Nanobody replacements against a nucleoside-diphosphate kinase

The target is nucleoside-diphosphate kinase from Nitrobacteraceae.

Target sequence: MISHLDPRLPPIAVKASEIDLLWNVAEHGSCVEPRASAFLKNEIGRAEILLEPRVLRGLVMMNCRVSFRDVGSSEEMTVELVFPEAANEAAGRISVLSPLGASLLGMSVGQAIQFADERGVRRTIVVTAAIPLSRS

Starting nanobody, numbered sequentially along the chain: QVKLQESGGGLVQPGESLTLSCAVSVRLSSIDLMGWYRQAPGKQREMVASINTADWTVYLDSVKGRFTVSRDNTKNTVKLQMNSLKPEDTAIYYCNAISTEGGGLYDYWGQGTQVTVSS

Backbone model:
């Protein structure tokens, strides 16, 4: 059964300092990860751009530890959101150039998004925490 | 410590309504995410609804249009209005609060309240 849920996309925000890097990642990945590249470009294009630092607790940025829950199963997972060259699945570091990574970018705690995973299965996740890490 | 106390559960007939309430021992402004979860016998606990500090809400697909979550900052309560109840809604319902003060993740749960819809 196809459920036609309220499609309100959450407002997202991206730091101005990350925009060019994120766009370049999407462009360079368009042949290898075409779905994730297109999705990431869409997310960047609709985001509020944060020009100055402010209190950023609960905002998903690059190099951030992100916790989220699947709405249907309530399973909680924690990942670190990174650029593709730092990705390491065994260490819990996911690429922003992936269906999950692009979905998490710019979200705030309590926001949800539906996306199709790499197998085409639709999932709904809610962000439960976003904690910046000092990696660079 | 944050304490959560659920109330409003009970036995009802199909099609009836219930309102669950969760009393929170701190100001809601110190809580990043409030949620309602449920667990039926033999099943995994599932997220039913959540509401954040900006009143953004998320619902489980099977309850959309029937359930409404809300918060009252003055009374420090979070409510779940449950309309058009069905036997498959029978479960223990838990209030959940998440706080990230101090850079950590703090996850608080109530003791639960039983909702039973006759079959």
């Amino acid at each position: 059964m196809i459920s036609h849920l309220d499609p309100r996309l959450p407002p997202i925000a991206v730091k101005a300092s990350e925009i060019d890097l994120l766009w370049n990642v999407a462009e360079h990945g368009s042949c290898v990860e075409p779905r994730a590249s297109a999705f990431l470009k869409n997310e960047i294009g609709r985001a509020e751009i944060l020009l100055e630092p402010r209190v950023l607790r609960g905002l998903v940025m690059m190099n951030c530890r992100v916790s989220f829950r699947d709405v249907g199963s309530s399973e909680e997972m924690t990942v670190e959101l990174v650029f593709p060259e730092a990705a390491n699945e065994a260490a819990g570091r996911i690429s922003v150039l992936s269906p999950l990574g692009a979905s998490l970018l710019g979200m705030s705690v309590g926001q949800a998004i539906q996306f199709a995973d790499e197998r085409g299965v639709r999932r709904t996740i809610v962000v439960t925490a976003a904690i910046p890490l000092s990696r660079s | 410590q944050v304490k959560l106390q659920e109330s409003g559960g009970g036995l009802v007939q199909p099609g009836e309504s219930l309102t669950l309430s969760c009393a929170v021992s701190v100001r809601l402004s110190s809580i990043d995410l409030m949620g309602w979860y449920r667990q039926a016998p033999g099943k995994q606990r599932e997220m039913v609804a959540s509401i954040n500090t900006a009143d953004w809400t998320v619902y489980l697909d099977s309850v959309k249009g029937r359930f409404t979550v809300s918060r009252d900052n003055t009374k420090n309560t979070v409510k779940l209005q449950m309309n058009s109840l069905k036997p498959e809604d029978t479960a223990i319902y838990y209030c959940n609060a998440i706080s990230t003060e101090g850079g950590g993740l703090y996850d608080y749960w109530g003791q639960g309240t039983q909702v039973t819809v006759s079959s």

All structures and binding outcomes here are computed predictions, and none has been measured in an experiment.

What happens when the binder's CDR3 takes N96->P and L105->A together? The variant scores far below the starting design, which remains the baseline, the best design so far. Binder N96 hydrogen bonds to target R69, while binder L105 only grazes target S67, E76 and A129. The variant cannot be placed reliably on the target. Proline lacks the amide side chain and restricts the backbone, making it the likelier cause, but this trial cannot separate the two replacements.

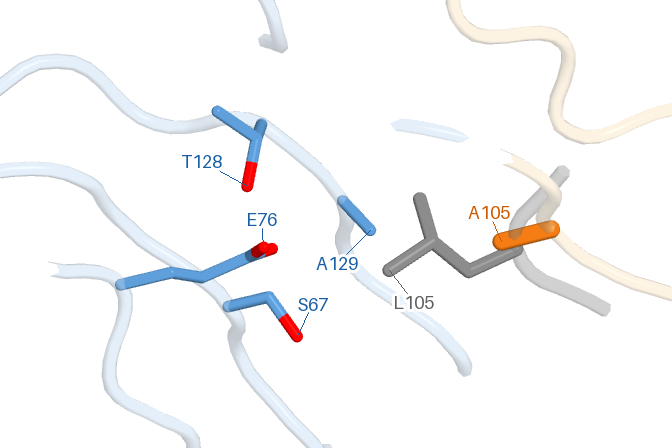
Binder L105->A is overlaid on the earlier pose, with the old side chain gray, the new one orange, and target S67, E76, T128 and A129 blue. Dashes in these pictures mark polar contacts in a single prediction; the text counts only contacts that most of the models share.

How does W56->K in CDR2 fare? Predicted affinity is much lower. The tryptophan rests against target P11 and Q111, and with lysine the binding arrangement becomes uncertain. A flexible, charged chain is probably a poor substitute for a broad ring lying against proline.

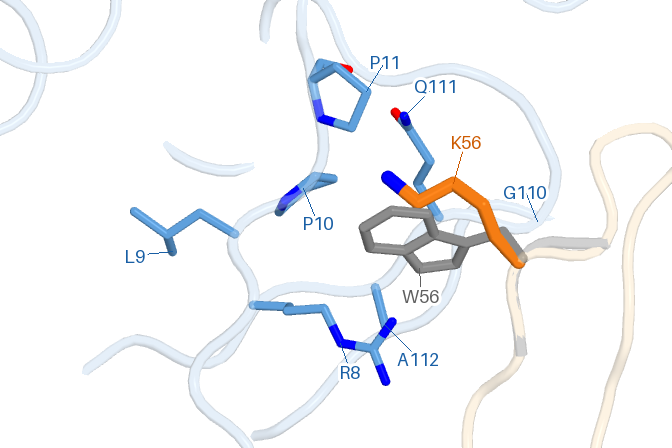
Binder W56->K is overlaid on the earlier pose near target P10, P11 and Q111.

What does V58->L in CDR2 do? The calculation strongly disfavors it. Valine sits against target A112 and V126, whereas the leucine variant has no dependable placement. Leucine is also hydrophobic but reaches farther, which suggests that this patch has little spare room.

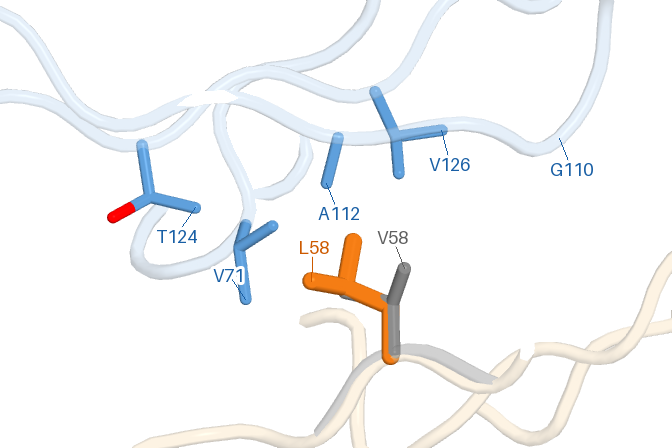
Binder V58->L is overlaid on the earlier pose near target V71, A112 and V126.

What about W56->Y in CDR2? It scores below the baseline, though the drop is smaller than with lysine. The complex is too uncertain to show whether tyrosine keeps the contacts with target P11 and Q111. An aromatic ring may recover part of what tryptophan supplies, with the larger double ring still preferred.

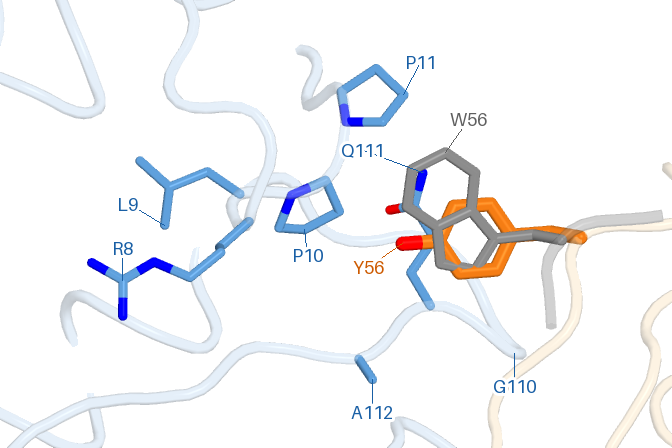
Binder W56->Y is shown with target P10, P11 and Q111.

How do D55->G and Y59->F act together in CDR2? Predicted affinity is higher, and both are carried into the new baseline. Neither position makes a lasting contact with the target before or after, so contacts do not explain the gain. Removing a charge, freeing the backbone or dropping a hydroxyl might help the loop settle, but neither replacement can be credited alone.

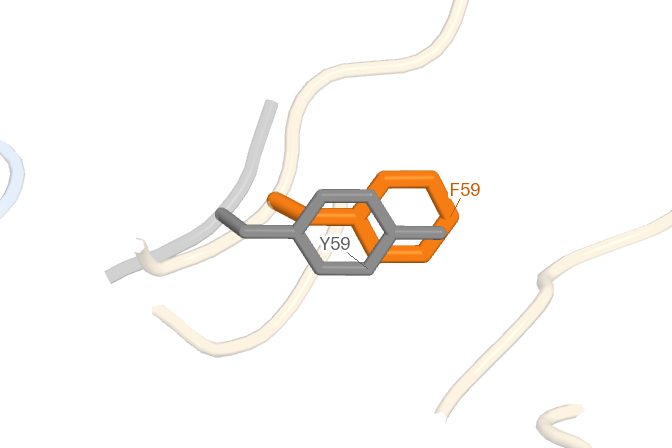
Binder Y59->F is shown, with no target residue near enough to draw.

What follows from pairing L33->H in CDR1 with I98->L in CDR3? The pair is heavily disfavored by the calculation. Binder L33 lies against target V109, G110 and T128, and binder I98 also meets T128. No trustworthy complex emerges for the variant. A polar ring and a differently branched chain could each upset this shared packing, and their effects cannot be told apart.

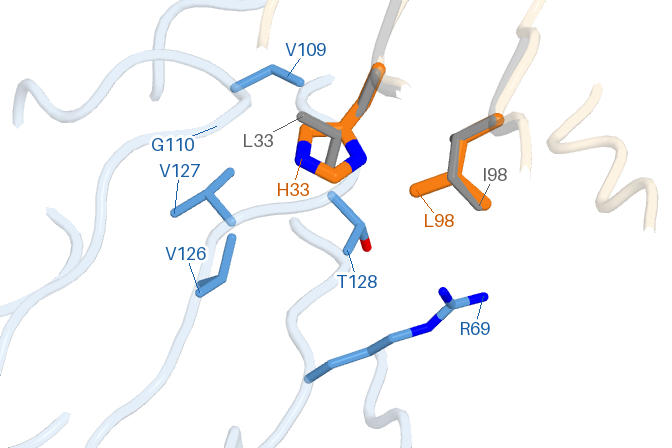
Binder L33->H and I98->L are overlaid on the earlier pose near target V109, G110 and T128.

Where does T100->V in CDR3 leave the design? It scores below the baseline. Threonine hydrogen bonds to target R57 through both backbone and side chain, and touches target I131. Valine keeps the backbone bond and the I131 contact and adds target A129, but has no hydroxyl for the side-chain bond. The added packing apparently fails to repay that loss, even though binder D107 also ceases to lie near the like charge of target E76.

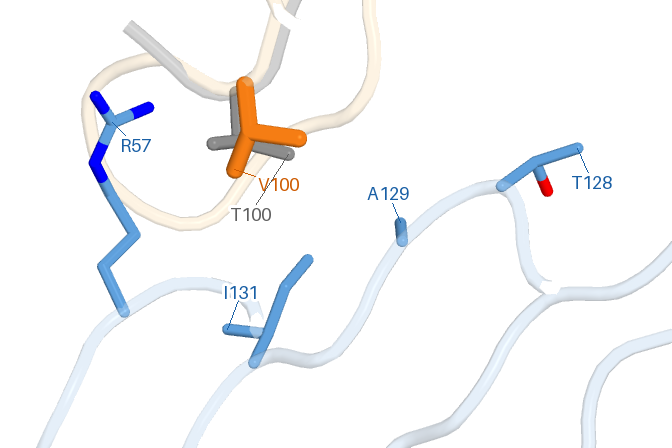
Binder T100->V is shown with target R57, A129 and I131.

What is the effect of N96->W in CDR3? Predicted affinity falls sharply. The small amide that hydrogen bonds to target R69 gives way to a bulky ring, and the binder's position becomes doubtful. Lost bonding and crowding are both plausible causes, and the first would also fit the earlier proline variant.

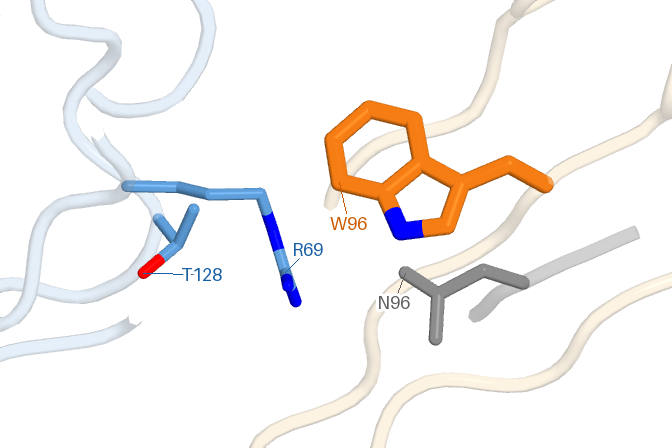
Binder N96->W is shown with target R69 and T128.

How does G104->N in CDR3 compare? The calculation favors it, and it joins the baseline. Like glycine, asparagine only brushes target I131. Next door, however, the backbone of binder G103 gains a hydrogen bond to target R65, and binder D107 is no longer close to target E76. The benefit may be indirect, with a less flexible residue steering the loop into a useful shape.

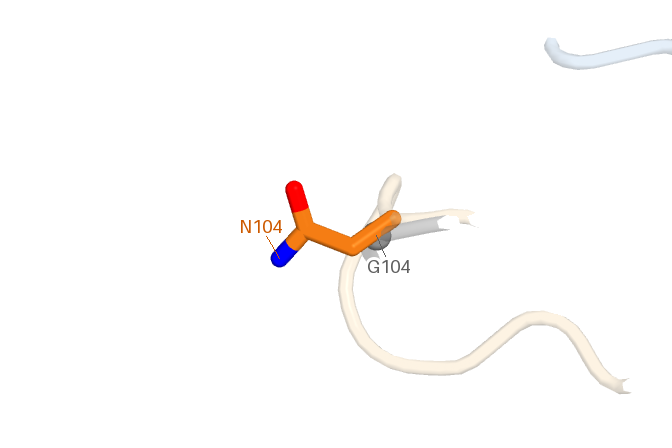
Binder G104->N is shown, with no target residue near enough to draw.

What comes of S50->G in CDR2? The variant scores far below the baseline. Serine has only a glancing contact with target V126, yet with glycine no reliable complex is predicted. So light a contact does not explain the drop. Serine may instead support the shape of the binder itself.

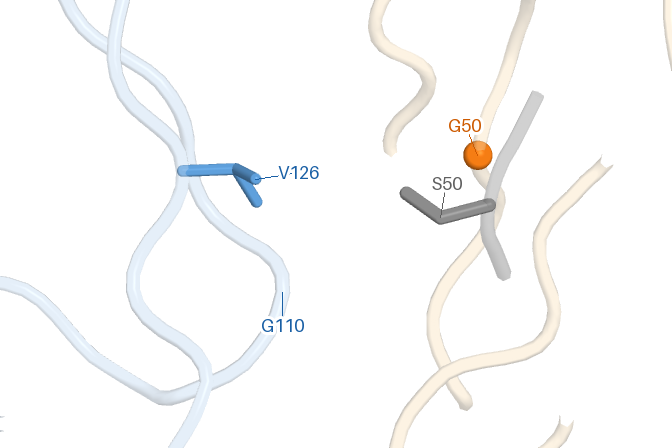
Binder S50->G is shown with target G110 and V126.

What does N104->H in CDR3 bring? Predicted affinity is about the same, and the baseline keeps asparagine. Both side chains merely skim target I131. A salt bridge between binder D32 and target R57, also seen in the starting design, reappears without a clear benefit.

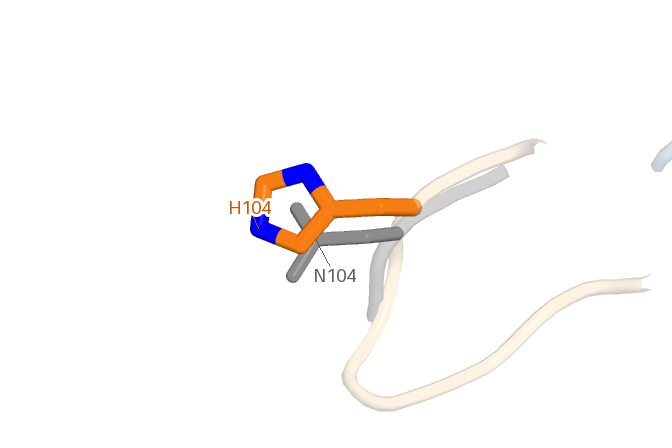
Binder N104->H is shown, with no target residue near enough to draw.

How does the design respond to L105->K in CDR3? It scores above the baseline, and lysine is carried forward. Leucine rests on target A129. Lysine keeps that contact, adds target S67 and forms a salt bridge with target E76. Its hydrocarbon stem seems to do leucine's job while its charged tip finds a partner. This apparently outweighs two like-charge approaches, one between the lysine and target R69 and a renewed one between binder D107 and target E76.

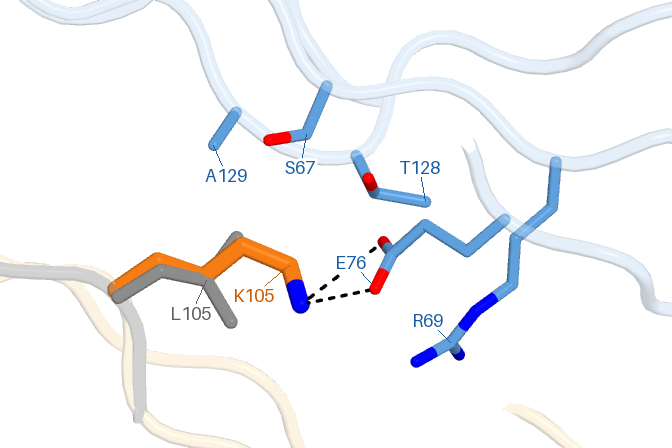
Binder L105->K is shown with target S67, R69, E76 and A129.

What happens with N52->F in CDR2? It is strongly disfavored by the calculation. Asparagine hydrogen bonds to the backbone of target V109 and sits against target G110, while the variant's placement is unresolved. A phenyl ring cannot supply that bond and may be too large to fit so near the target backbone.

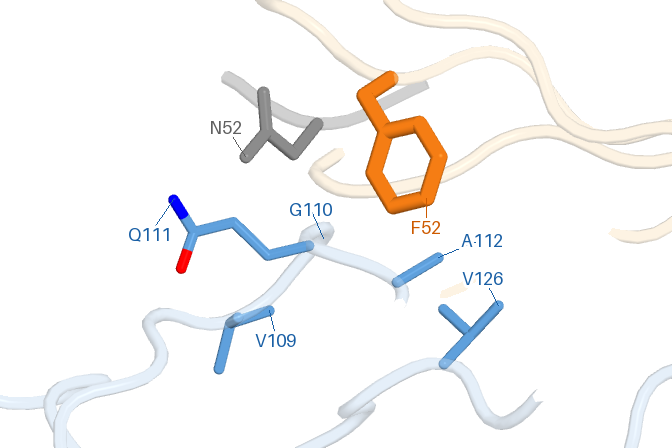
Binder N52->F is shown with target V109, G110 and Q111.

How does N104->H fare now that its CDR3 neighbor is K105? It again scores level with the baseline, so asparagine stays. The faint contact with target I131 is unchanged, and the adjacent lysine seems to create no preference between the two.

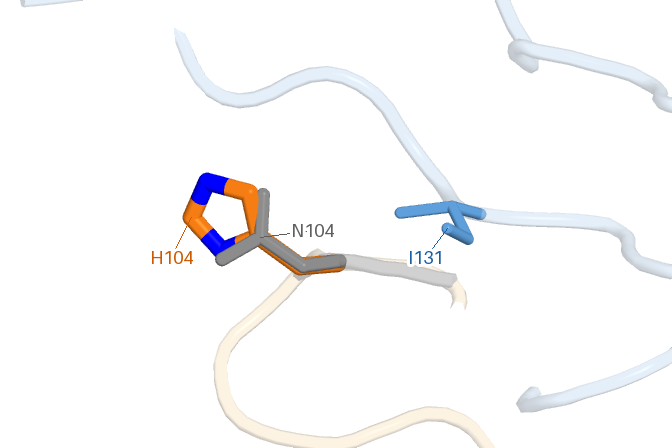
Binder N104->H is shown with target I131.

What about L33->W in CDR1? Predicted affinity is far lower. In this baseline, leucine fits against target G110 and T128, and the tryptophan variant cannot be positioned with any certainty. The space probably suits a medium aliphatic chain better than a ring, a reading consistent with the earlier pair that included histidine.

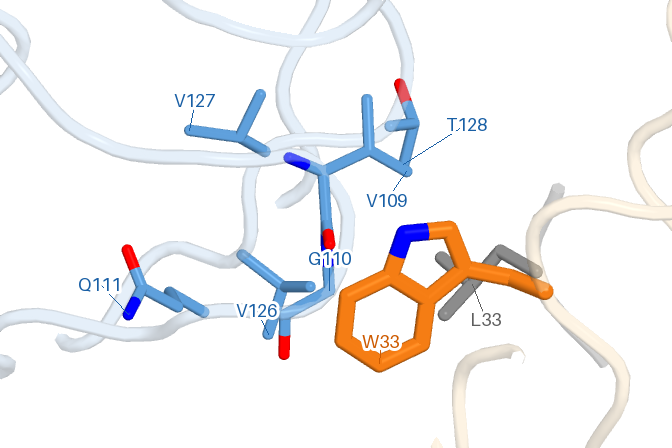
Binder L33->W is overlaid on the earlier pose near target V109, G110 and T128.

What does N104->F in CDR3 do? The calculation is essentially indifferent, and the baseline stands. Even this large ring makes only marginal contact with target I131. Since asparagine, histidine and phenylalanine perform alike, the earlier gain here may owe more to replacing glycine than to any particular side chain.

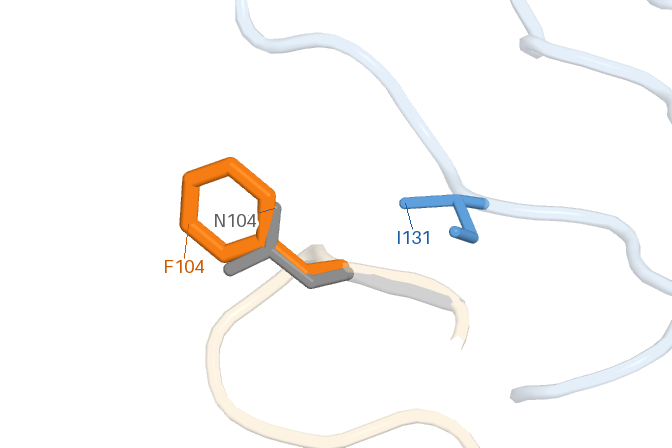
Binder N104->F is shown with target I131.

Where does V58->I in CDR2 land? It scores below the baseline. Isoleucine keeps the contacts with target A112 and V126 and adds Q111, but other contacts disappear. Binder M47 loses its backbone-to-backbone hydrogen bond with target V71, binder Q44 leaves target S73, and binder N52 stops resting on target G110. The extra bulk may wedge the surfaces apart, which would also fit the larger drop with leucine.

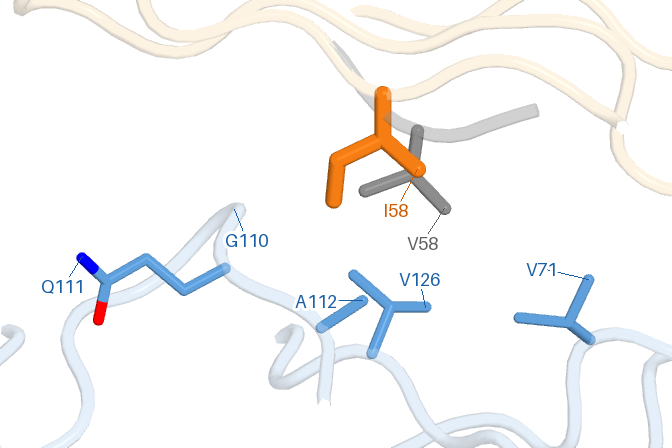
Binder V58->I is shown with target V71, Q111, A112 and V126.

What results from L33->Q in CDR1 together with D107->K in CDR3? Predicted affinity is much lower, and neither is kept. In the baseline, binder L33 meets target G110 and T128, and binder D107 forms a salt bridge with target R69 while lying near target E76. The variant's pose is too uncertain to read. Glutamine makes a packing position polar and lysine reverses the charge facing R69, so either or both could be responsible.

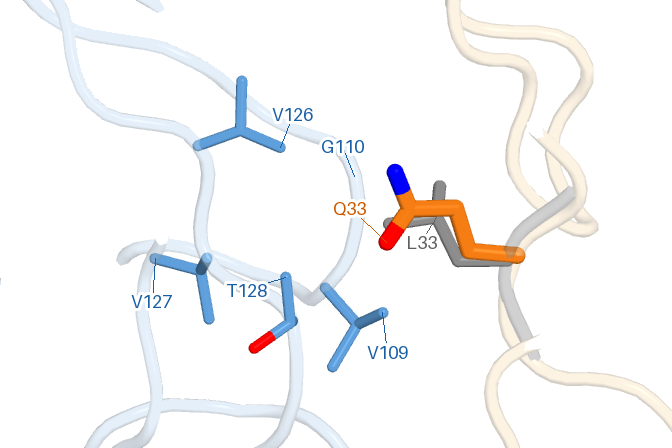
Binder L33->Q is overlaid on the earlier pose near target V109, G110 and T128.

The best design overall carries D55->G, Y59->F, G104->N and L105->K. Its predicted affinity is far higher than that of the starting design, and its interface is modelled with confidence.

Final sequence: QVKLQESGGGLVQPGESLTLSCAVSVRLSSIDLMGWYRQAPGKQREMVASINTAGWTVFLDSVKGRFTVSRDNTKNTVKLQMNSLKPEDTAIYYCNAISTEGGNKYDYWGQGTQVTVSS

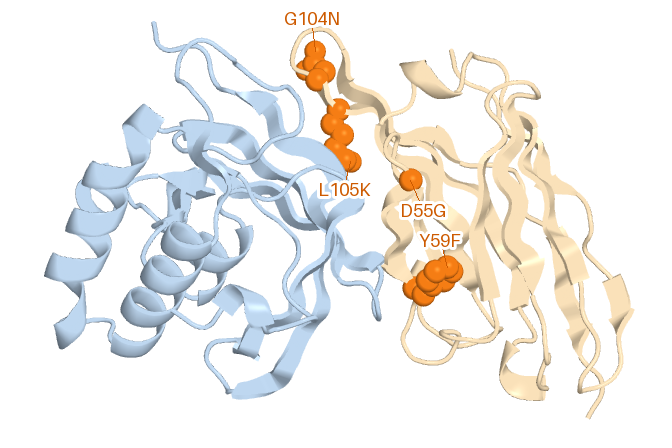
The whole final complex is shown with the target pale blue, the binder pale orange, and the side chains that differ from the start as orange spheres.

Against this target, the predictions favor closely sized packing residues on the binder: leucine at 33 against target G110 and T128, tryptophan at 56 against target P11, and valine at 58 against target A112 and V126. They also favor small polar side chains, with binder N52 at the backbone of target V109, binder N96 at target R69, and threonine over valine at 100, although its bonds to target R57 are absent from the final model.

The modelled interface also rests on binder framework residues Y37, Q44, R45 and M47 along the target stretch from R69 to S74, on binder I98 against target T128, and on salt bridges from binder D32 and D107 to target R57 and R69, respectively. None of these binder positions is tested alone.

The calculation finds room for gains around this core. It favors lysine at binder position 105 to reach target E76, asparagine or a comparably scoring histidine or phenylalanine in place of glycine at 104, and G55 with F59 as a pair. It disfavors added bulk at binder positions 33, 52, 58 and 96, lysine or a smaller ring at 56, and glycine at 50.